# Designing a minibinder for a Legionella DUF721 domain-containing protein

Target, a DUF721 domain-containing protein from Legionella sp.: MRHITRCLNTQLLDICQRAIQLEALDEKINTYLPEALRDQCHVGSFKNSCLVLVTSDPVWASQLRYALPELRDRLRSEAGIHQLASIKVTVCKLPTR

Starting binder: SLERELQAALRELGGYAVRFPREGDEAAVTATFIIYLREFKARGVSASEFARMFREYLNANYQ

This is the structural model for those sequences.
Amino acid sequence: MRHITRCLNTQLLDICQRAIQLEALDEKINTYLPEALRDQCHVGSFKNSCLVLVTSDPVWASQLRYALPELRDRLRSEAGIHQLASIKVTVCKLPTR
Amino acid sequence: SLERELQAALRELGGYAVRFPREGDEAAVTATFIIYLREFKARGVSASEFARMFREYLNANYQ
């Protein structure tokens, strides 16, 4: 029941359109993060008041988790995302730059 | 414009259907798209190169 509610089949185009919308949020988040963490994570989803950040390295994930309370507060107060309830960090394979 | 080039690249990807059997797969695909999108916006990879890179990623991971 806590899992993301599934909609009709997700087409690649739908995923890409949502990712375009999330790219602006991704950029904003990275301006709020400590410099050492900048560009080490990216937005994966924002659903059900839960923001998911993705990183490729468990070490980065650990550091991100220390930064989450302040990030959430700034997103709620400074970015106006009042509906933001929680931030989750996941580790997934991502392409290298 | 950059927006129009991006929309053309998305049409090139077309109706390529994906299914995510695991919860985290959609998030990983989204993050990967953002990484490539930023390269497109910042470094001048063409819209066609962006579409090709993303399709190759999908083929390698979600075929």

All structures and outcomes below were predicted by computation, and none was tested experimentally.

## R19->L/L37->R

Binder R19, in helix 1, had no stable target contact, while L37, in helix 2, lay against target E23. Relative to the starting design, the first baseline, this variant seemed to leave predicted binding unchanged and was not kept. In a shifted pose, L19 met target I4 and L8, and R37 formed a salt bridge with target E23. Contacts lost elsewhere may have offset these gains.

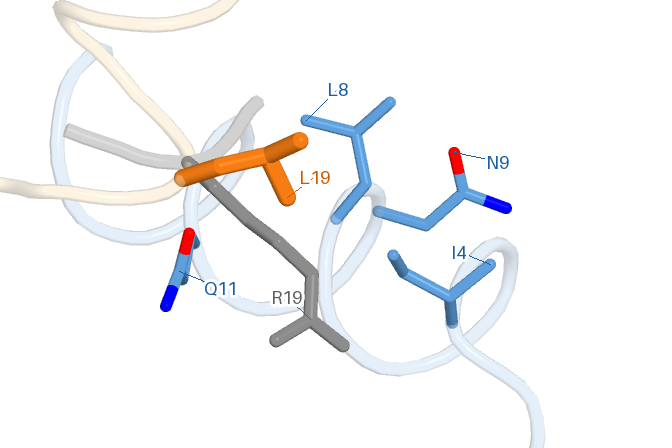
R19->L near target I4, L8, N9 and Q11, with the old side chain gray, the new one orange and target residues blue. Each close-up shows one of several predicted models, with close polar atoms joined by dashes; the discussion ignores those that don't recur across predictions.

## L10->N/A27->L

Binder L10 touched target C16, and A27, early in helix 2, sat against target G44. With these substitutions, the baseline was predicted to remain the better binder. N10 moved to target L13, and L27 spread across target G44, S45, V52 and T90. Binder T30 lost its hydrogen bond to the target G44 backbone, suggesting that the bulkier leucine disturbed a close fit.

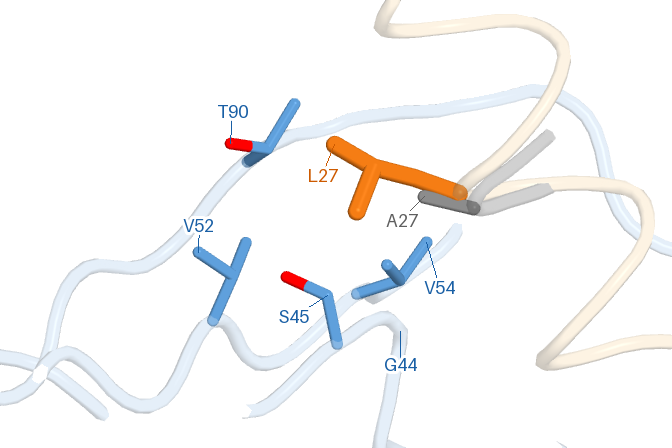
A27->L with target G44, S45, V52, V54 and T90.

## I34->N/I35->Y

In mid-helix 2, binder I34 nestled among target L22, E23, D26 and V43, and I35 contacted target H42, L94 and P95. The variant impaired predicted binding and was dropped. N34 traded its packing for a hydrogen bond to the target A19 backbone, and Y35 no longer reached target L94. One polar bond was probably poor compensation for the lost hydrophobic contact.

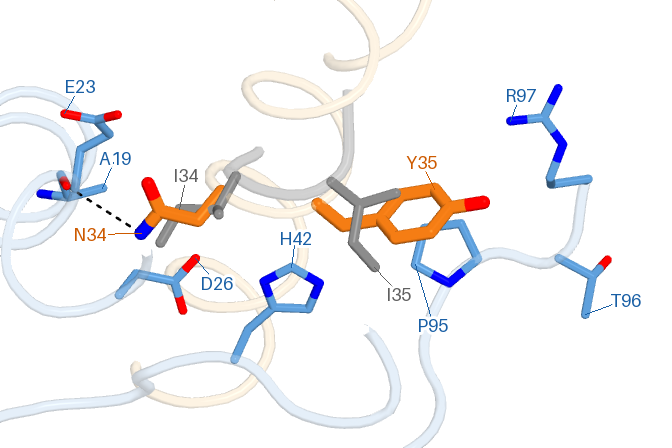
I34->N/I35->Y with target A19, E23, D26, H42, P95, T96 and R97.

## E23->H/L58->M

Binder E23 made no lasting target contact, and L58, in helix 3, rested on target L12. Complex formation appeared about as favorable as before in the model, so the baseline stayed. H23 also found no partner, and M58 only grazed target L12. Methionine may have been tolerated because it preserved the hydrophobic character of the position.

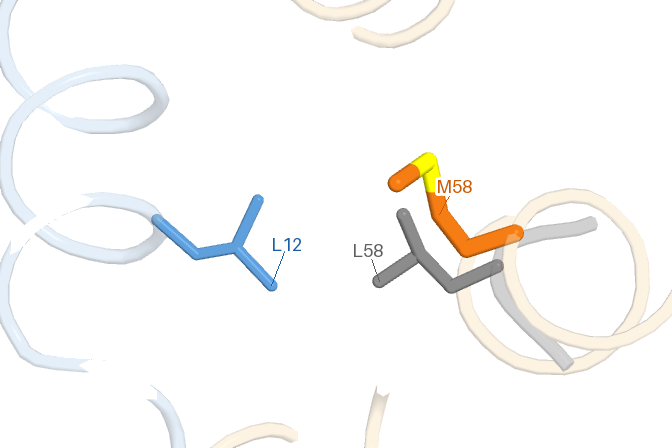
L58->M beside target L12.

## L6->Y/E26->Q

Binder L6 touched target I20, and E26, at the start of helix 2, formed salt bridges with target R18 and K47. The baseline was expected to bind better than this variant and was retained. Y6 still touched target I20, whereas Q26 lay against target I15 with neither salt bridge. Removing a negative charge beside basic residues was the likelier cost, although the tyrosine was not tested alone.

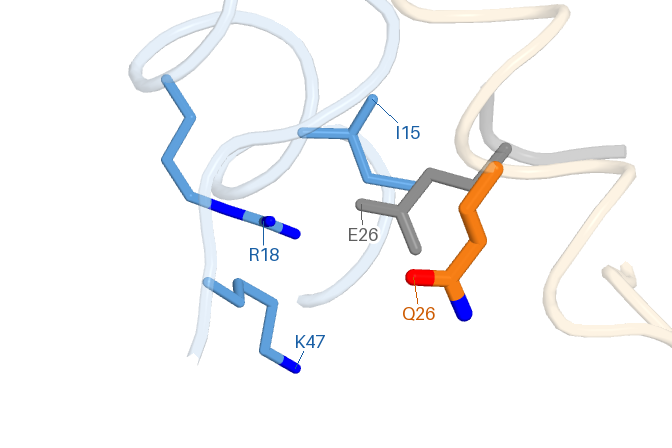
E26->Q with target I15, R18 and K47.

## A28->V/T30->W

Binder A28 contacted target C92. T30 fitted against target A19 and G44 and hydrogen-bonded to the latter's backbone. These substitutions sharply impaired predicted binding and were discarded. V28 kept its contact, and W30 touched target I15, R18, A19, L22 and G44 but lacked the hydrogen bond. The pose shifted, and binder F33 and F54 left target C16, as though the large indole had wedged the partners apart.

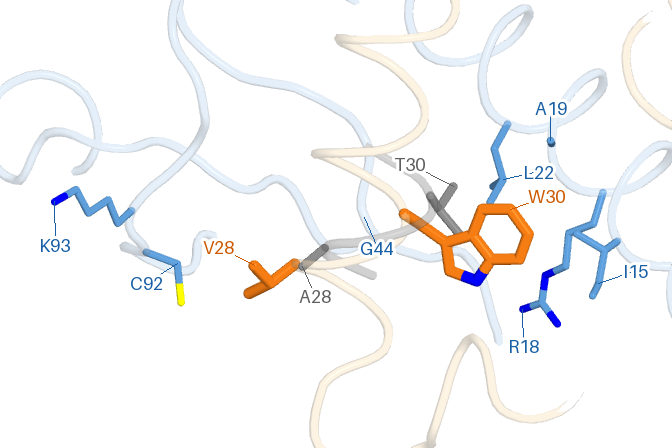
A28->V/T30->W with target I15, R18, A19, L22, G44, C92 and K93.

## K41->R/L58->N

Binder K41, late in helix 2, formed a salt bridge with target E23, and L58 leaned on target L12. Relative to the baseline, the pair seemed to disfavor the modelled complex and was rejected. R41 preserved the bridge, but N58 touched target N9 instead of L12, the pose moved, and binder T30 lost its hydrogen bond. Since methionine had been tolerated at 58, the polar asparagine was the more plausible cause.

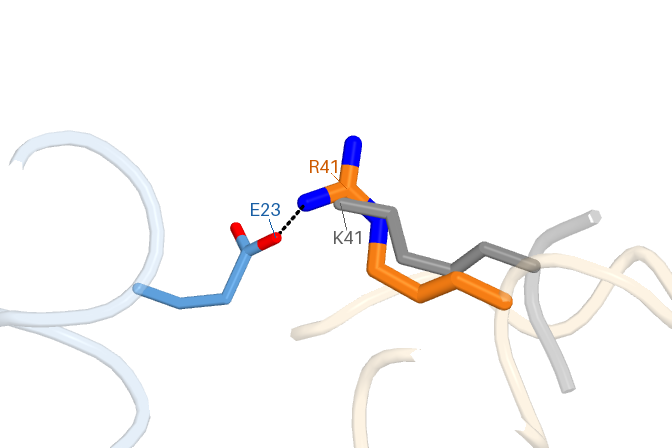
K41->R beside target E23.

## F20->L/V29->F

Binder F20 contacted target I15, which V29 of helix 2 only brushed. The variant was predicted to match the baseline, which remained in place. L20 turned to target Q11 and L12, and F29 covered target L12, I15 and C16, while binder F54 lost target C16. The hydrophobic contacts were apparently redistributed with little net gain.

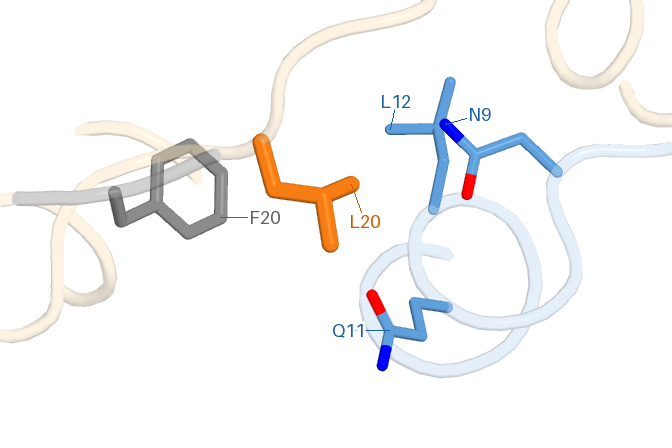
F20->L with target N9, Q11 and L12, the old binder superimposed on the new pose.

## A9->M/R55->E

Neither binder A9, in helix 1, nor R55, in helix 3, had a persistent target contact. The variant greatly improved predicted binding and became the baseline. In a shifted pose, M9 reached target R97 and E55 lay against target L13. Binder V29 and F33 gained target I15 and A47 gained target I20, although E26 lost its bridge to target K47. The two substitutions may have seated the binder better by engaging separate ends of the site, but their contributions could not be separated.

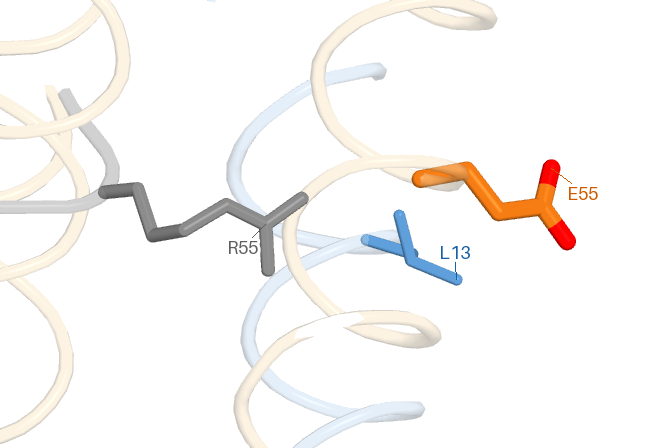
R55->E beside target L13, the old binder superimposed on the new pose.

## D25->N/F33->L

Binder D25, in the loop before helix 2, had no regular partner, and F33 contacted target I15, C16 and A19. Relative to the new baseline, this pair was predicted to favor complex formation, and both substitutions were carried forward. N25 touched target C92, and L33 kept the partners of the phenylalanine. Binder N59 and the Y62 backbone gained hydrogen bonds to target N9. The smaller leucine may have allowed closer seating, though the loop change could also have helped.

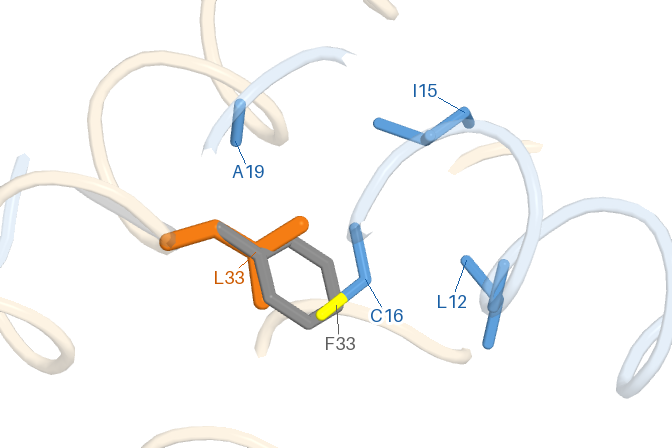
F33->L with target L12, I15, C16 and A19.

## A51->T/E55->P

In helix 3, binder A51 skimmed target L13, C16, Q17 and I20, and E55 rested on target L13. The baseline was predicted to bind far better and was kept. T51 contacted target I20 and P55 contacted target C16, while binder A17, F20 and E26 lost contacts with target L12 or I15. Proline lacks the backbone NH that a helix needs, so it may have distorted helix 3.

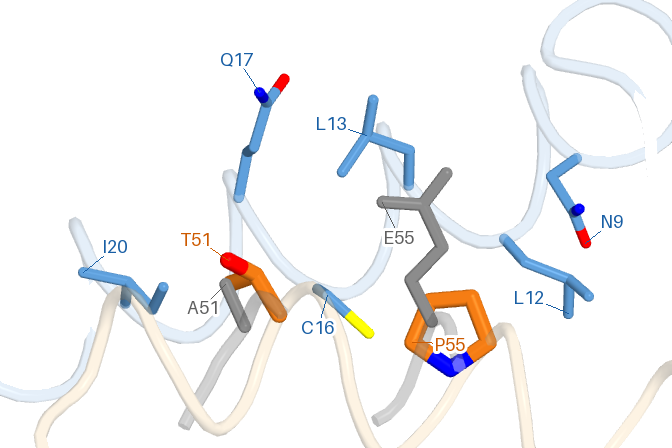
A51->T/E55->P with target N9, L12, L13, C16, Q17 and I20.

## A31->L/R38->K

Binder A31 sat against target V54 and L94, and R38 formed salt bridges with target E23 and D26. This variant severely weakened predicted binding and was set aside. L31 touched target P95 instead, and K38 bridged to target D26 and D39. Binder M9 and E12 lost target R97, and Y16 lost its hydrogen bond to the target K93 backbone. Leucine may have crowded a space suited to alanine, and lysine may have been a poor substitute for arginine's broad charged group.

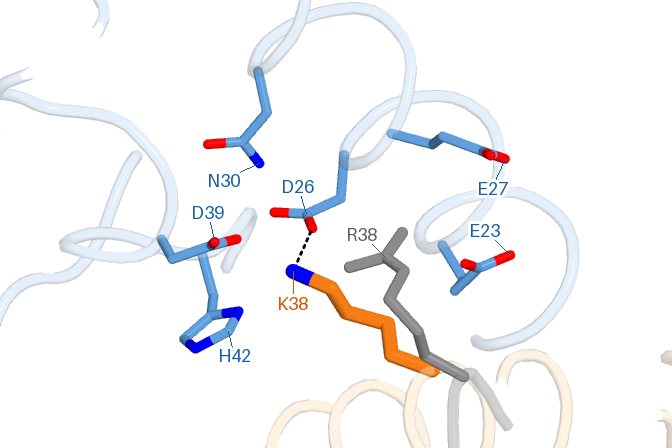
R38->K with target E23, D26, E27, N30, D39 and H42.

## F20->Y/E55->W

Binder F20 lay on target I15, and E55 on target L13. In the model, these substitutions strongly disfavored complex formation, leaving the baseline unchanged. Y20 relocated to target C92 and hydrogen-bonded to the target K93 backbone, while W55 stayed on target L13. Binder M9 and E12 again lost target R97. Leucine had been tolerated at 20 in the earlier baseline, so the new hydroxyl may have drawn this region out of place, although the bulky tryptophan could share the blame.

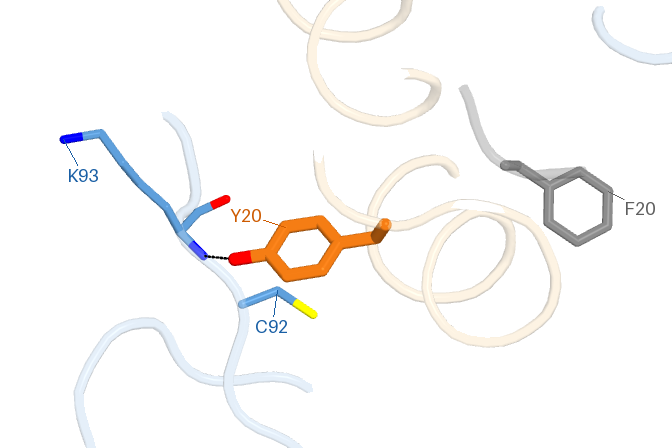
F20->Y with target C92 and K93, the old binder superimposed on the new pose.

## E26->K/Y62->W

Binder E26 touched target I15 and paired with target R18, and Y62, near the C-terminus, hydrogen-bonded through its backbone to target N9. The baseline was expected to outperform this variant by a wide margin and was retained. K26 still touched target I15 but had no salt bridge, and W62 scarcely reached target N9. A positive charge near target R18 was probably repulsive, consistent with the smaller setback in the variant carrying neutral Q26.

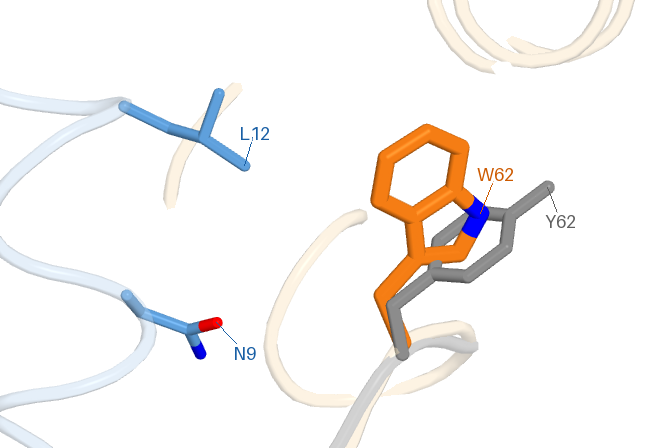
Y62->W with target N9 and L12.

## I35->P/L58->I

Binder I35 contacted target H42, L94 and R97, and L58 contacted target N9, L12 and L13. The pair greatly impaired predicted binding and was not adopted. P35 kept only target H42, I58 lost target L13, and binder T30 lost its hydrogen bond. Proline probably disrupted the main binding helix, so little could be concluded about isoleucine at 58.

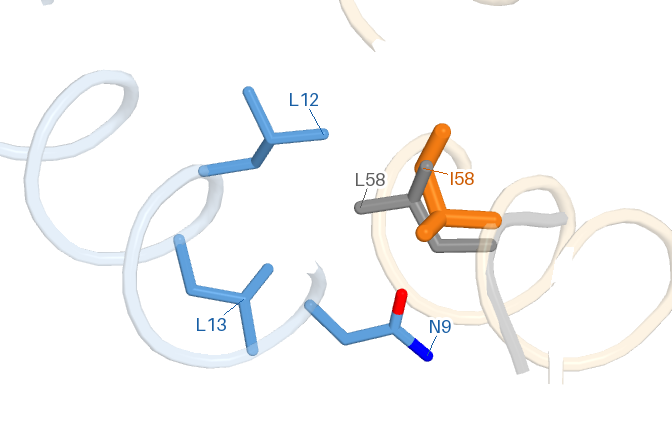
L58->I with target N9, L12 and L13.

## R38->K/K41->L

Binder R38 formed salt bridges with target E23 and D26, and K41 with target E23. Relative to the baseline, the variant appeared to make the computed complex much less favorable and was rejected. K38 paired with target D26 and E27, and L41 had no consistent contact, so both bridges to target E23 were gone. The pose shifted, and helix 1 lost its hold on target K93 and R97. Both variants containing K38 fared badly, which suggested a preference for arginine, though neither isolated it.

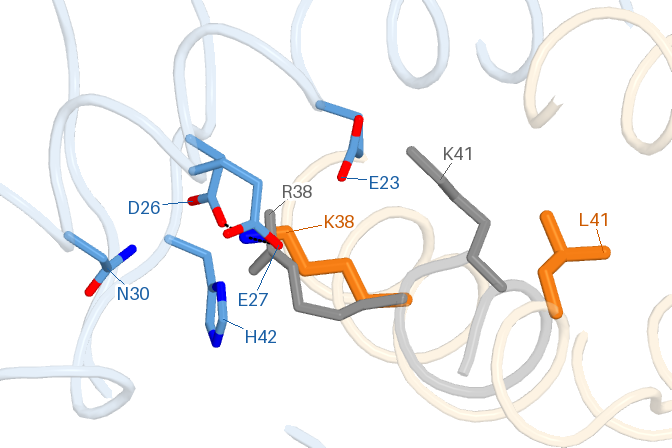
R38->K/K41->L with target E23, D26, E27, N30 and H42.

## The final design

The best design carried A9->M/D25->N/F33->L/R55->E. It was predicted to bind far better than the starting design, with a confidently modelled interface.

Final binder: SLERELQAMLRELGGYAVRFPREGNEAAVTATLIIYLREFKARGVSASEFARMFEEYLNANYQ

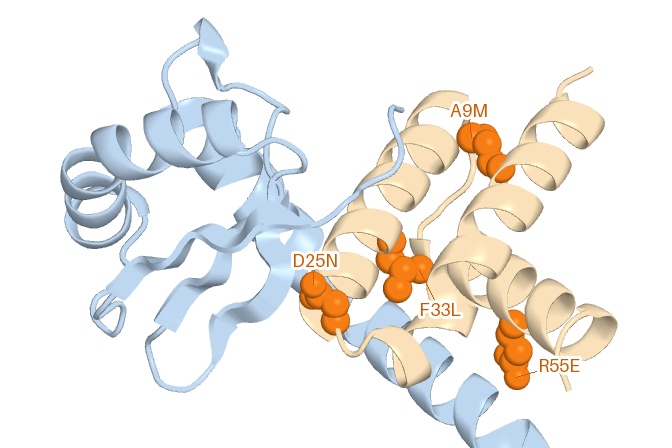
The final complex, with the target pale blue, the binder pale orange and side chains that differ from the start as orange spheres.

## What the predictions favored

Binder helix 2 carried the core of the interface. The predictions favored small residues at 27 and 31, facing target G44 and V54, and threonine at 30, bonded to the target G44 backbone. They favored aliphatic side chains at 33, 34 and 35: leucine against target I15, C16 and A19, and isoleucines against target L22 and V43 and against target H42 and L94. Around this core, charges were complementary, with binder E26 opposite target R18, and binder R38 and K41 at the acidic patch of target E23 and D26.

On the flanks, the best design placed binder M9 and E12 at target R97, F20 on target I15, E55 on target L13 and hydrophobic L58 on target L12, with N59 and Y62 bonded to target N9.

Because substitutions came in pairs, these preferences remained inferences. The predictions argued against bulk at binder positions 27, 30 and 31, polar residues at 34 and 58, removal of the charges at 26 and 41, lysine at 38, and proline within the helices. Extra contacts from a larger side chain brought no predicted benefit when they displaced existing ones.